The target is a bacterial MarR family protein: MPSNERHWTFLTNHGHALVCISRDPDVRIRDIAELVGITERAAQSIVADLVEAGYVNRQRIGRRNRYEVNHDRPLRHELEADSRVGELLKVLQV

The starting binder is a nanobody: QLQLVESGGGLVQAGGSMRLSCAASGFLGLYVVGWHRQAPGKQRELVAKILGDRTKLDDSVKGRFTISRDNTKNTVYLQMNSLKVEDTAVYYCAAWSPFVEGSPDYWGQGTQVTVSS

Predicted starting complex, target first:
């Protein structure tokens, strides 16, 4: 059953993926997809968005990716831009 | 997918202590992990859950049970003290995503805890 019918969340899938990465810098795309409740293709696209926008740095180590969250980067949209990623993650206790 | 295996159950006298372990085949740190129990003739009920360093226990076990985790071993523990006969049940470990509402995604096979008077 789709989890989003009458049960919305405050964070977008991008926000949820960012939380996953923050808690486990070695997280795999398949794990993000499962936890967030989206396809692996969608999870790959979301992670690519976060990397391109500079919220996440991705480093290849062997066959695996390791991630680093840029805590000092401002949130993306003008309403939110006075706050930084690190402040959001701190509120969520990550 | 994630597999959960409980251990540590058995027979114990009332007033005694017991520690249950839930070992996972993968990383548990991103999941809510809970202990449920099912007594004979009763429905399965959540006893304790943990997400990160946040825990919640059912009122019937507060002060007697503690839930904790060791992420380096992918294991969650239920420490049960001051056991009572009414704690007799099959105890199940379960895990679910904190991002999605619904029933637990993964269940262990259960471990029997029997408290004798």
């Amino acid at each position: 059953m789709p989890s989003n019918e009458r049960h919305w969340t405050f964070l977008t899938n991008h926000g949820h993926a960012l939380v996953c990465i923050s808690r486990d810098p070695d997280v795999r795309i398949r794990d993000i997809a499962e936890l967030v409740g989206i396809t692996e293709r969608a999870a790959q696209s979301i992670v690519a968005d976060l990397v391109e926008a500079g919220y996440v740095n991705r480093q290849r180590i062997g066959r695996r990716n390791r991630y680093e969250v840029n805590h000092d980067r401002p949130l993306r949209h003008e309403l939110e831009a006075d706050s930084r990623v690190g402040e959001l993650l701190k509120v969520l206790q990550v | 997918q994630l597999q959960l295996v409980e251990s540590g159950g058995g027979l114990v006298q009332a007033g005694g202590s017991m520690r249950l372990s839930c070992a996972a085949s993968g990383f548990l740190g991103l999941y809510v992990v809970g202990w449920h129990r099912q007594a004979p003739g009763k429905q399965r009920e959540l006893v304790a859950k943990i997400l990160g360093d946040r825990t919640k226990l059912d009122d019937s076990v507060k002060g007697r049970f503690t839930i904790s985790r060791d992420n380096t071993k992918n294991t969650v523990y239920l420490q049960m003290n001051s056991l009572k006969v009414e704690d007799t049940a099959v105890y199940y470990c379960a895990a679910w995503s904190p991002f999605v509402e619904g029933s637990p995604d993964y269940w262990g096979q259960g471990t029997q805890v029997t408290v004798s008077s």

The site comprises a helical, partly hydrophobic patch of the target (His16, Val19, Cys20 and Leu35), along with its charged Arg23, Asp24 and Glu34 and a loop bearing His7. Numbering is sequential along each chain and follows no antibody scheme. All structures and effects described here are computed, not measured. Each mutant is built from and compared with the reference, the best design so far.

## E101W

The binder is altered by E101W in CDR3, where Glu101 touches and hydrogen-bonds to target His7. Its predicted grip tightens, and this mutant becomes the reference. Trp101 rests against His7 and bonds to the backbone of target Trp8, although the gain may come mainly from removing a negative charge.

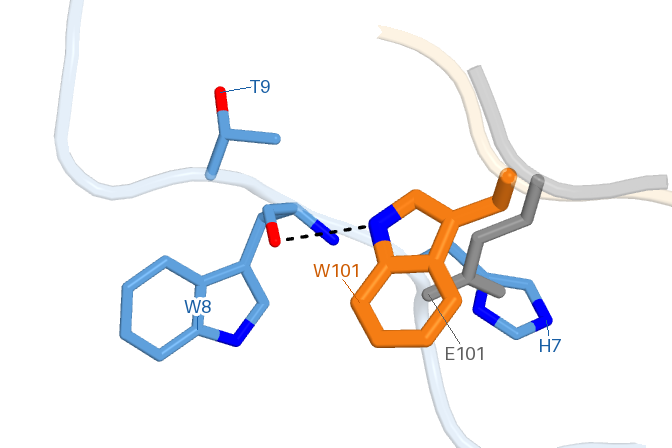
E101W, with the old side chain gray, the new one orange, and target His7, Trp8 and Thr9 blue. Here and below, any dashes link polar atoms that lie close in one sampled model; the text goes by what most predictions agree on, which may be fewer bonds.

## G52Y

G52Y enlarges a CDR2 glycine that only grazes target Arg23. Carrying it, the binder is predicted to bind far worse than the reference. No reliable pose emerges, perhaps because the loop needs glycine's small size or flexibility.

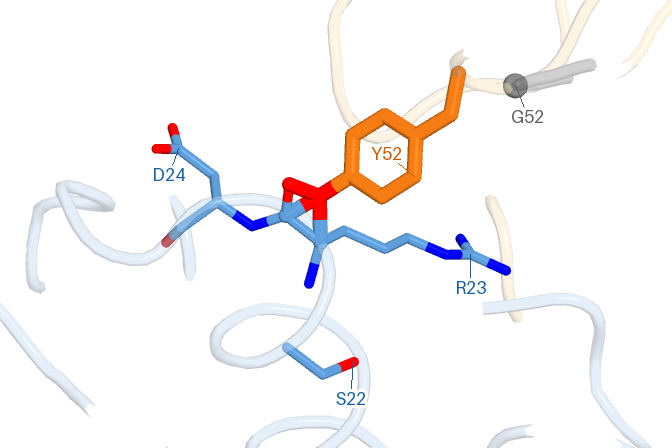
G52Y beside target Ser22, Arg23 and Asp24.

## F27K and L51Y

F27K and L51Y replace residues lying against target Asp24 and Arg23, respectively. Modelled in complex, the mutant appears to bind more strongly, and both swaps are kept. Both contacts persist, and Lys27 adds a salt bridge to Asp24. The backbone of binder Gly29 also bonds to Arg23, while binder Phe99 reaches target Val36. Either swap could be responsible.

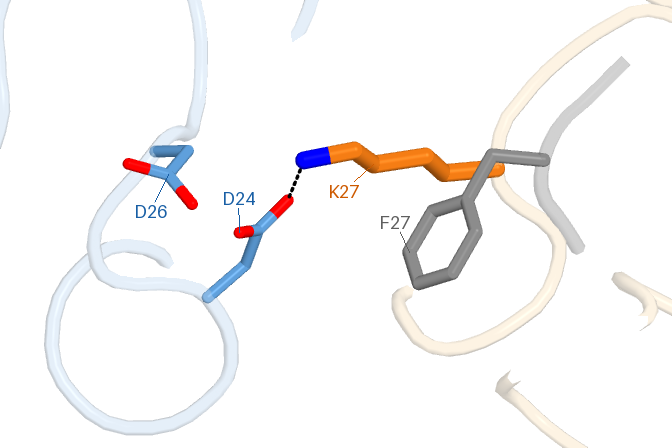
F27K beside target Asp24 and Asp26.

## L30N

L30N changes a CDR1 leucine nestled against target Cys20, Arg23, Asp24 and Leu35. Given this swap, the binder is expected to bind far worse. Its placement becomes uncertain, plausibly because a polar amide cannot replace leucine's hydrophobic packing.

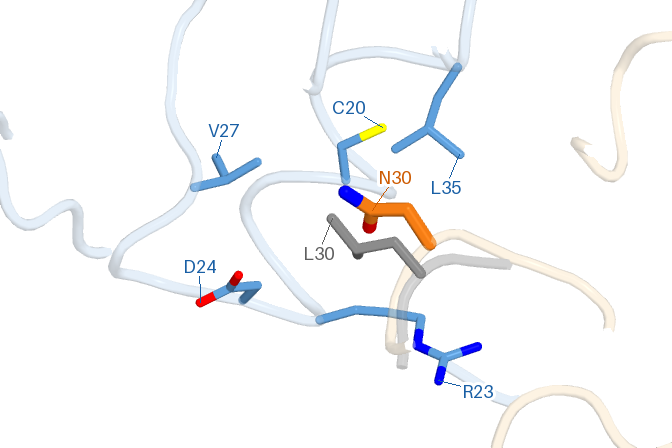
L30N laid onto the reference pose, near target Cys20, Arg23, Asp24 and Leu35.

## Y31H and F99L

Y31H replaces a tyrosine that bonds to target Glu34 and touches Leu35, while F99L replaces a ring contacting target His16, Val19, Cys20, Leu35 and Val36. Together they severely impair predicted binding. No dependable complex results, and their effects cannot be separated.

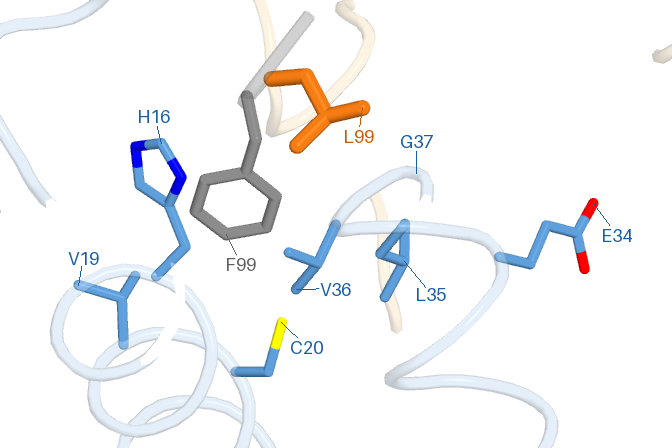
F99L among target His16, Val19, Cys20 and Leu35.

## W101Y

W101Y alters the tryptophan that meets target His7 and the Trp8 backbone. The predicted grip stays about as it was, and the reference stands. Tyr101 makes both contacts too. Elsewhere, binder Arg54 gains a hydrogen bond to target Gln93, and binder Leu30 leaves target Arg23.

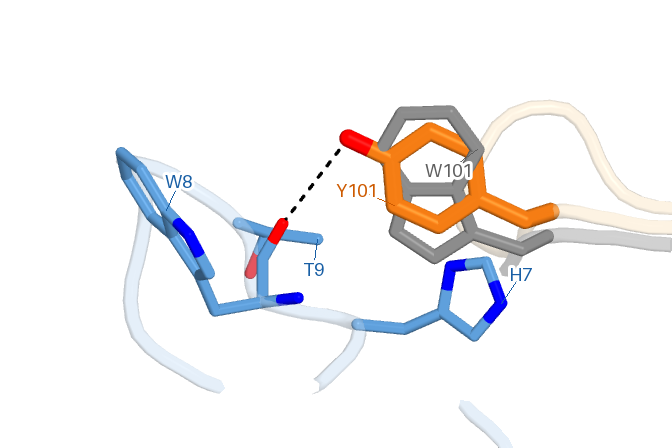
W101Y beside target His7, Trp8 and Thr9.

## K27F and W101P

K27F replaces the lysine paired with target Asp24, and W101P the tryptophan at target His7 and Trp8. With both, the binder is predicted to bind worse than the reference. Phe27 touches Asp24 without a salt bridge, and Pro101 only brushes the target loop. Either loss, or proline's rigidity, may contribute.

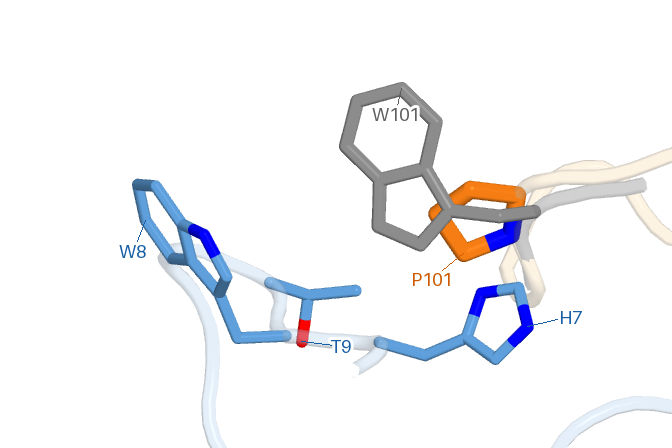
W101P beside target His7, Trp8 and Thr9.

## S97F

S97F replaces a CDR3 serine that touches target Leu35 and hydrogen-bonds to its backbone. The modelled mutant seems a far weaker binder. Phe97 lies against target Glu34 and Leu35, and binder Pro98 and Phe99 gain contacts with Leu35. These apparently cannot offset the added bulk or the lost serine bond.

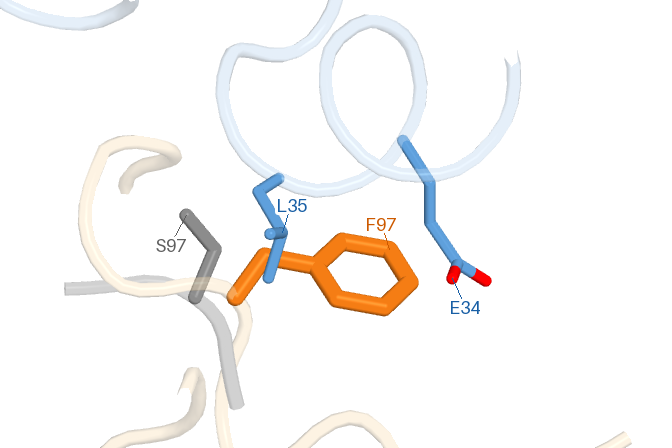
S97F beside target Glu34 and Leu35.

## Y51E

Y51E puts an acid where tyrosine leans on target Arg23. If given this swap, the binder is expected to bind far worse. No convincing pose is found despite the possible charge pairing, suggesting that this position prefers an uncharged packing surface.

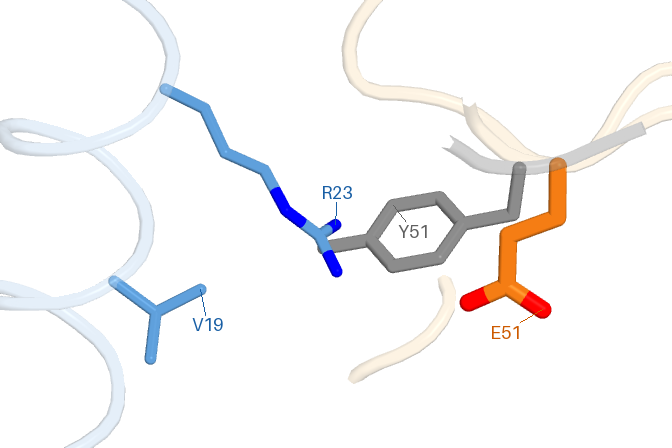
Y51E near target Val19 and Arg23.

## W101R

W101R exchanges the ring at target His7 and Trp8 for a basic side chain. It has little effect on predicted binding, and tryptophan is retained. Arg101 makes no lasting target contact, which suggests that the earlier gain here owed more to losing glutamate than to aromatic packing.

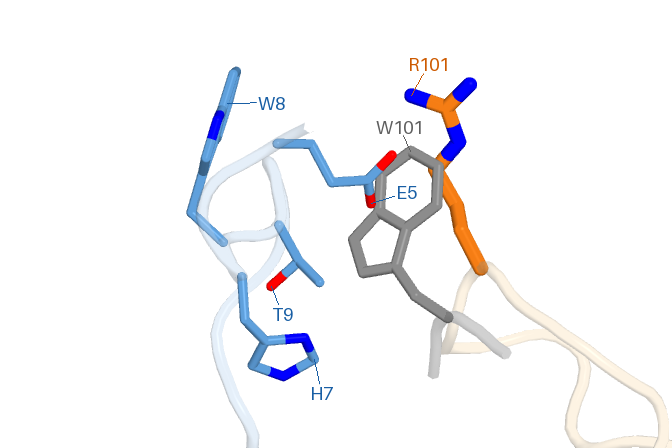
W101R near target Glu5, His7, Trp8 and Thr9.

## F99W

F99W enlarges the ring seated among target His16, Val19, Cys20, Leu35 and Val36. The computed grip loosens sharply. The binder has no clear placement, possibly because the indole is too large for the patch.

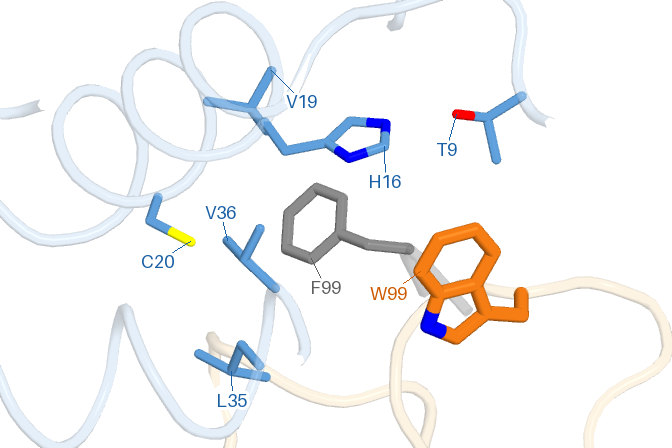
F99W laid onto the reference pose, among target His16, Val19, Cys20 and Leu35.

## F99H

F99H offers the same hydrophobic patch a smaller, more polar ring. Carrying it, the binder is predicted to bind far worse than the reference. Its pose is unresolved, so aromatic character alone seems insufficient.

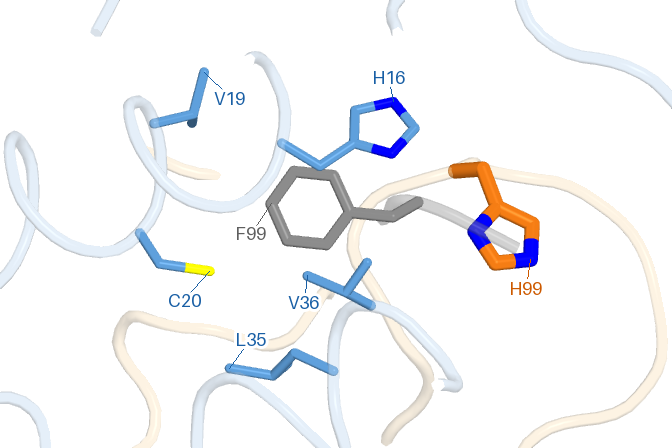
F99H laid onto the reference pose, among target His16, Val19, Cys20 and Leu35.

## L30R and R54L

L30R replaces the leucine against target Cys20, Arg23, Asp24 and Leu35, and R54L an arginine touching target Gln93. The modelled mutant appears to bind far more weakly. No trustworthy pose remains. A positive charge beside Arg23 is a plausible cause, but neither swap is tested alone.

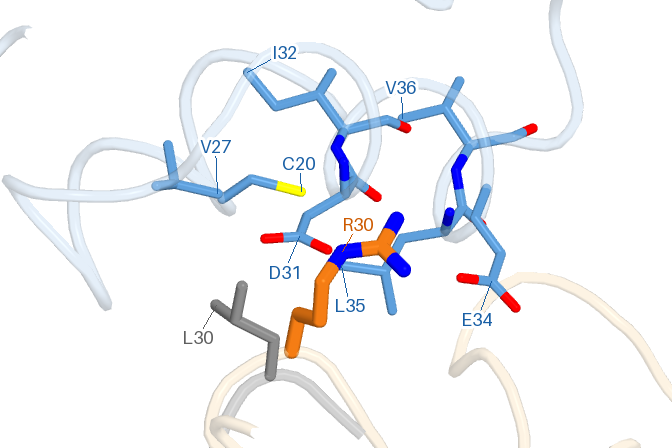
L30R laid onto the reference pose, near target Cys20, Val27, Glu34 and Leu35.

## V100R

V100R lengthens a CDR3 residue that scarcely reaches target Leu35 and Val36. With this swap, the binder is expected to bind far better, and it becomes the reference. Arg100 hydrogen-bonds to the backbone of target Glu34 and Leu35 and lies along Val36 and Gly37, while binder Phe99 relinquishes Val36. Arginine probably suits the exposed carbonyls where this helix ends.

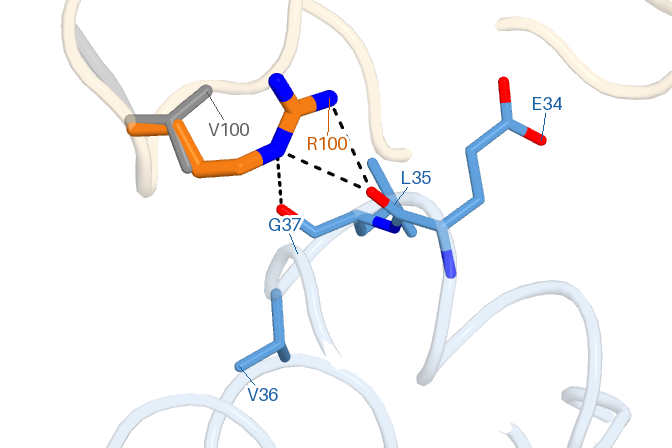
V100R beside target Glu34, Leu35, Val36 and Gly37.

## Y106H

Y106H shrinks a CDR3 ring that both rests on and hydrogen-bonds to target Glu34. Introducing it impairs predicted binding. His106 keeps the bond but loses the packing, so tyrosine's larger surface seems to matter.

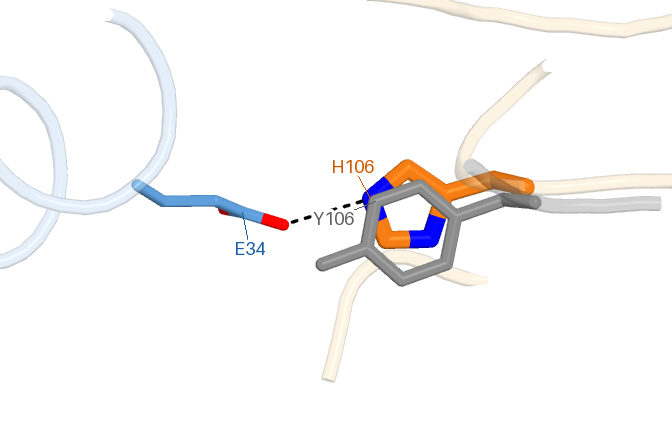
Y106H beside target Glu34.

## S97M

S97M alters the serine bonded to the backbone of target Leu35. The predicted grip is greatly loosened. No reliable pose is obtained, and as with phenylalanine, a larger side chain lacking the hydroxyl seems poorly accommodated.

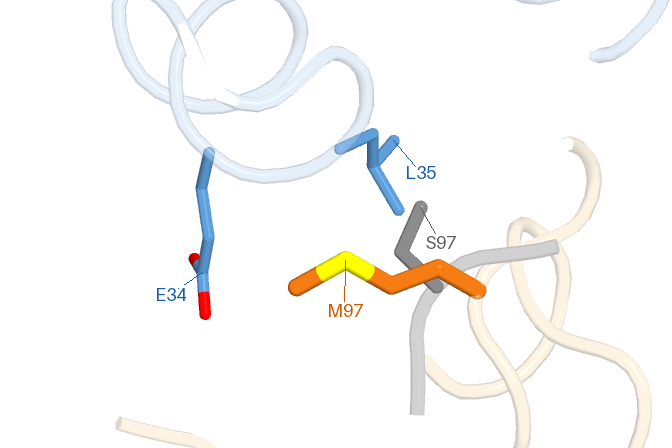
S97M beside target Glu34 and Leu35.

## R100Q

R100Q shortens and neutralizes the side chain spanning target Glu34 to Gly37. This mutant is predicted to bind worse than the reference. Gln100 preserves both backbone bonds and the Val36 contact but misses Gly37, suggesting that arginine's reach or charge contributes.

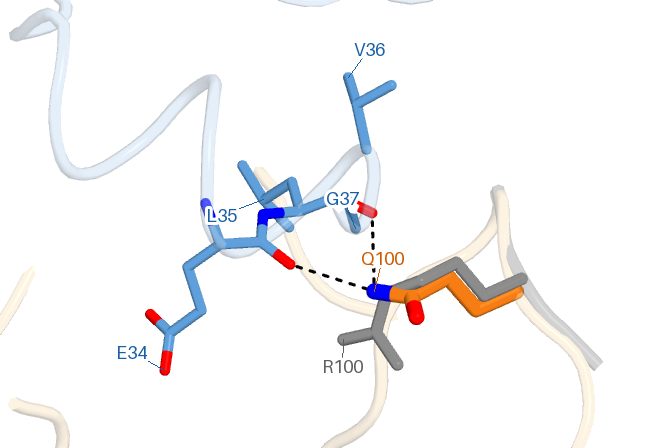
R100Q beside target Glu34, Leu35, Val36 and Gly37.

## F99D and R100Y

F99D replaces the ring on the target's hydrophobic patch, and R100Y the arginine at its helix end. Modelled in complex, the mutant seems a far weaker binder. It cannot be placed with confidence. Burying aspartate is probably costly, although losing arginine may also contribute.

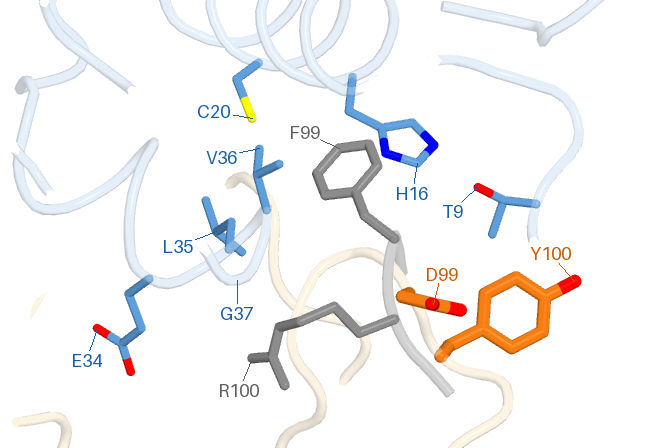
F99D and R100Y laid onto the reference pose, near target His16, Cys20, Glu34 and Leu35.

## The resulting design

The best design carries F27K, L51Y, V100R and E101W: QLQLVESGGGLVQAGGSMRLSCAASGKLGLYVVGWHRQAPGKQRELVAKIYGDRTKLDDSVKGRFTISRDNTKNTVYLQMNSLKVEDTAVYYCAAWSPFRWGSPDYWGQGTQVTVSS

Its interface is confidently modelled, and it is predicted to bind far better than the starting nanobody.

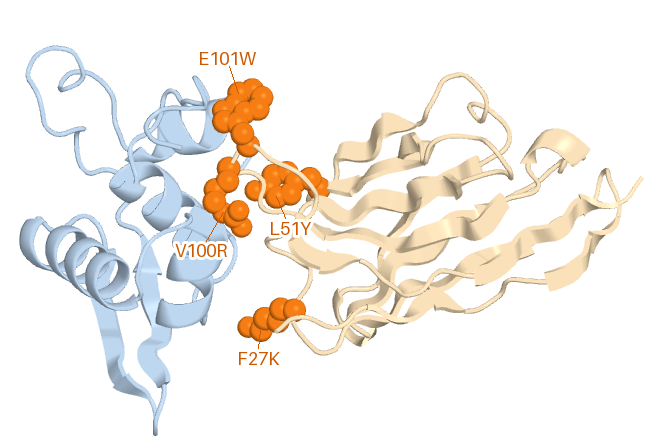
The final complex, with the target pale blue, the binder pale orange and the changed side chains as orange spheres.

The predictions favor a closely fitted hydrophobic core, with binder Leu30 and Phe99 covering the patch around target Cys20 and Leu35. Beside it, they favor binder side chains that hydrogen-bond to target Glu34 and Leu35: a small serine at 97, tyrosine at 106 and especially a long, basic arginine at 100. Binder Tyr31 also engages this helix, while Lys27 and Tyr51 meet target Asp24 and Arg23, though the individual benefit of these three is less certain.

Binder position 101 is permissive, with tryptophan, tyrosine and arginine faring alike and glutamate less well. The swaps to avoid are those that bring polarity to 30 or 99, a larger ring to 99, bulk to 52 or 97, or an acid to 51.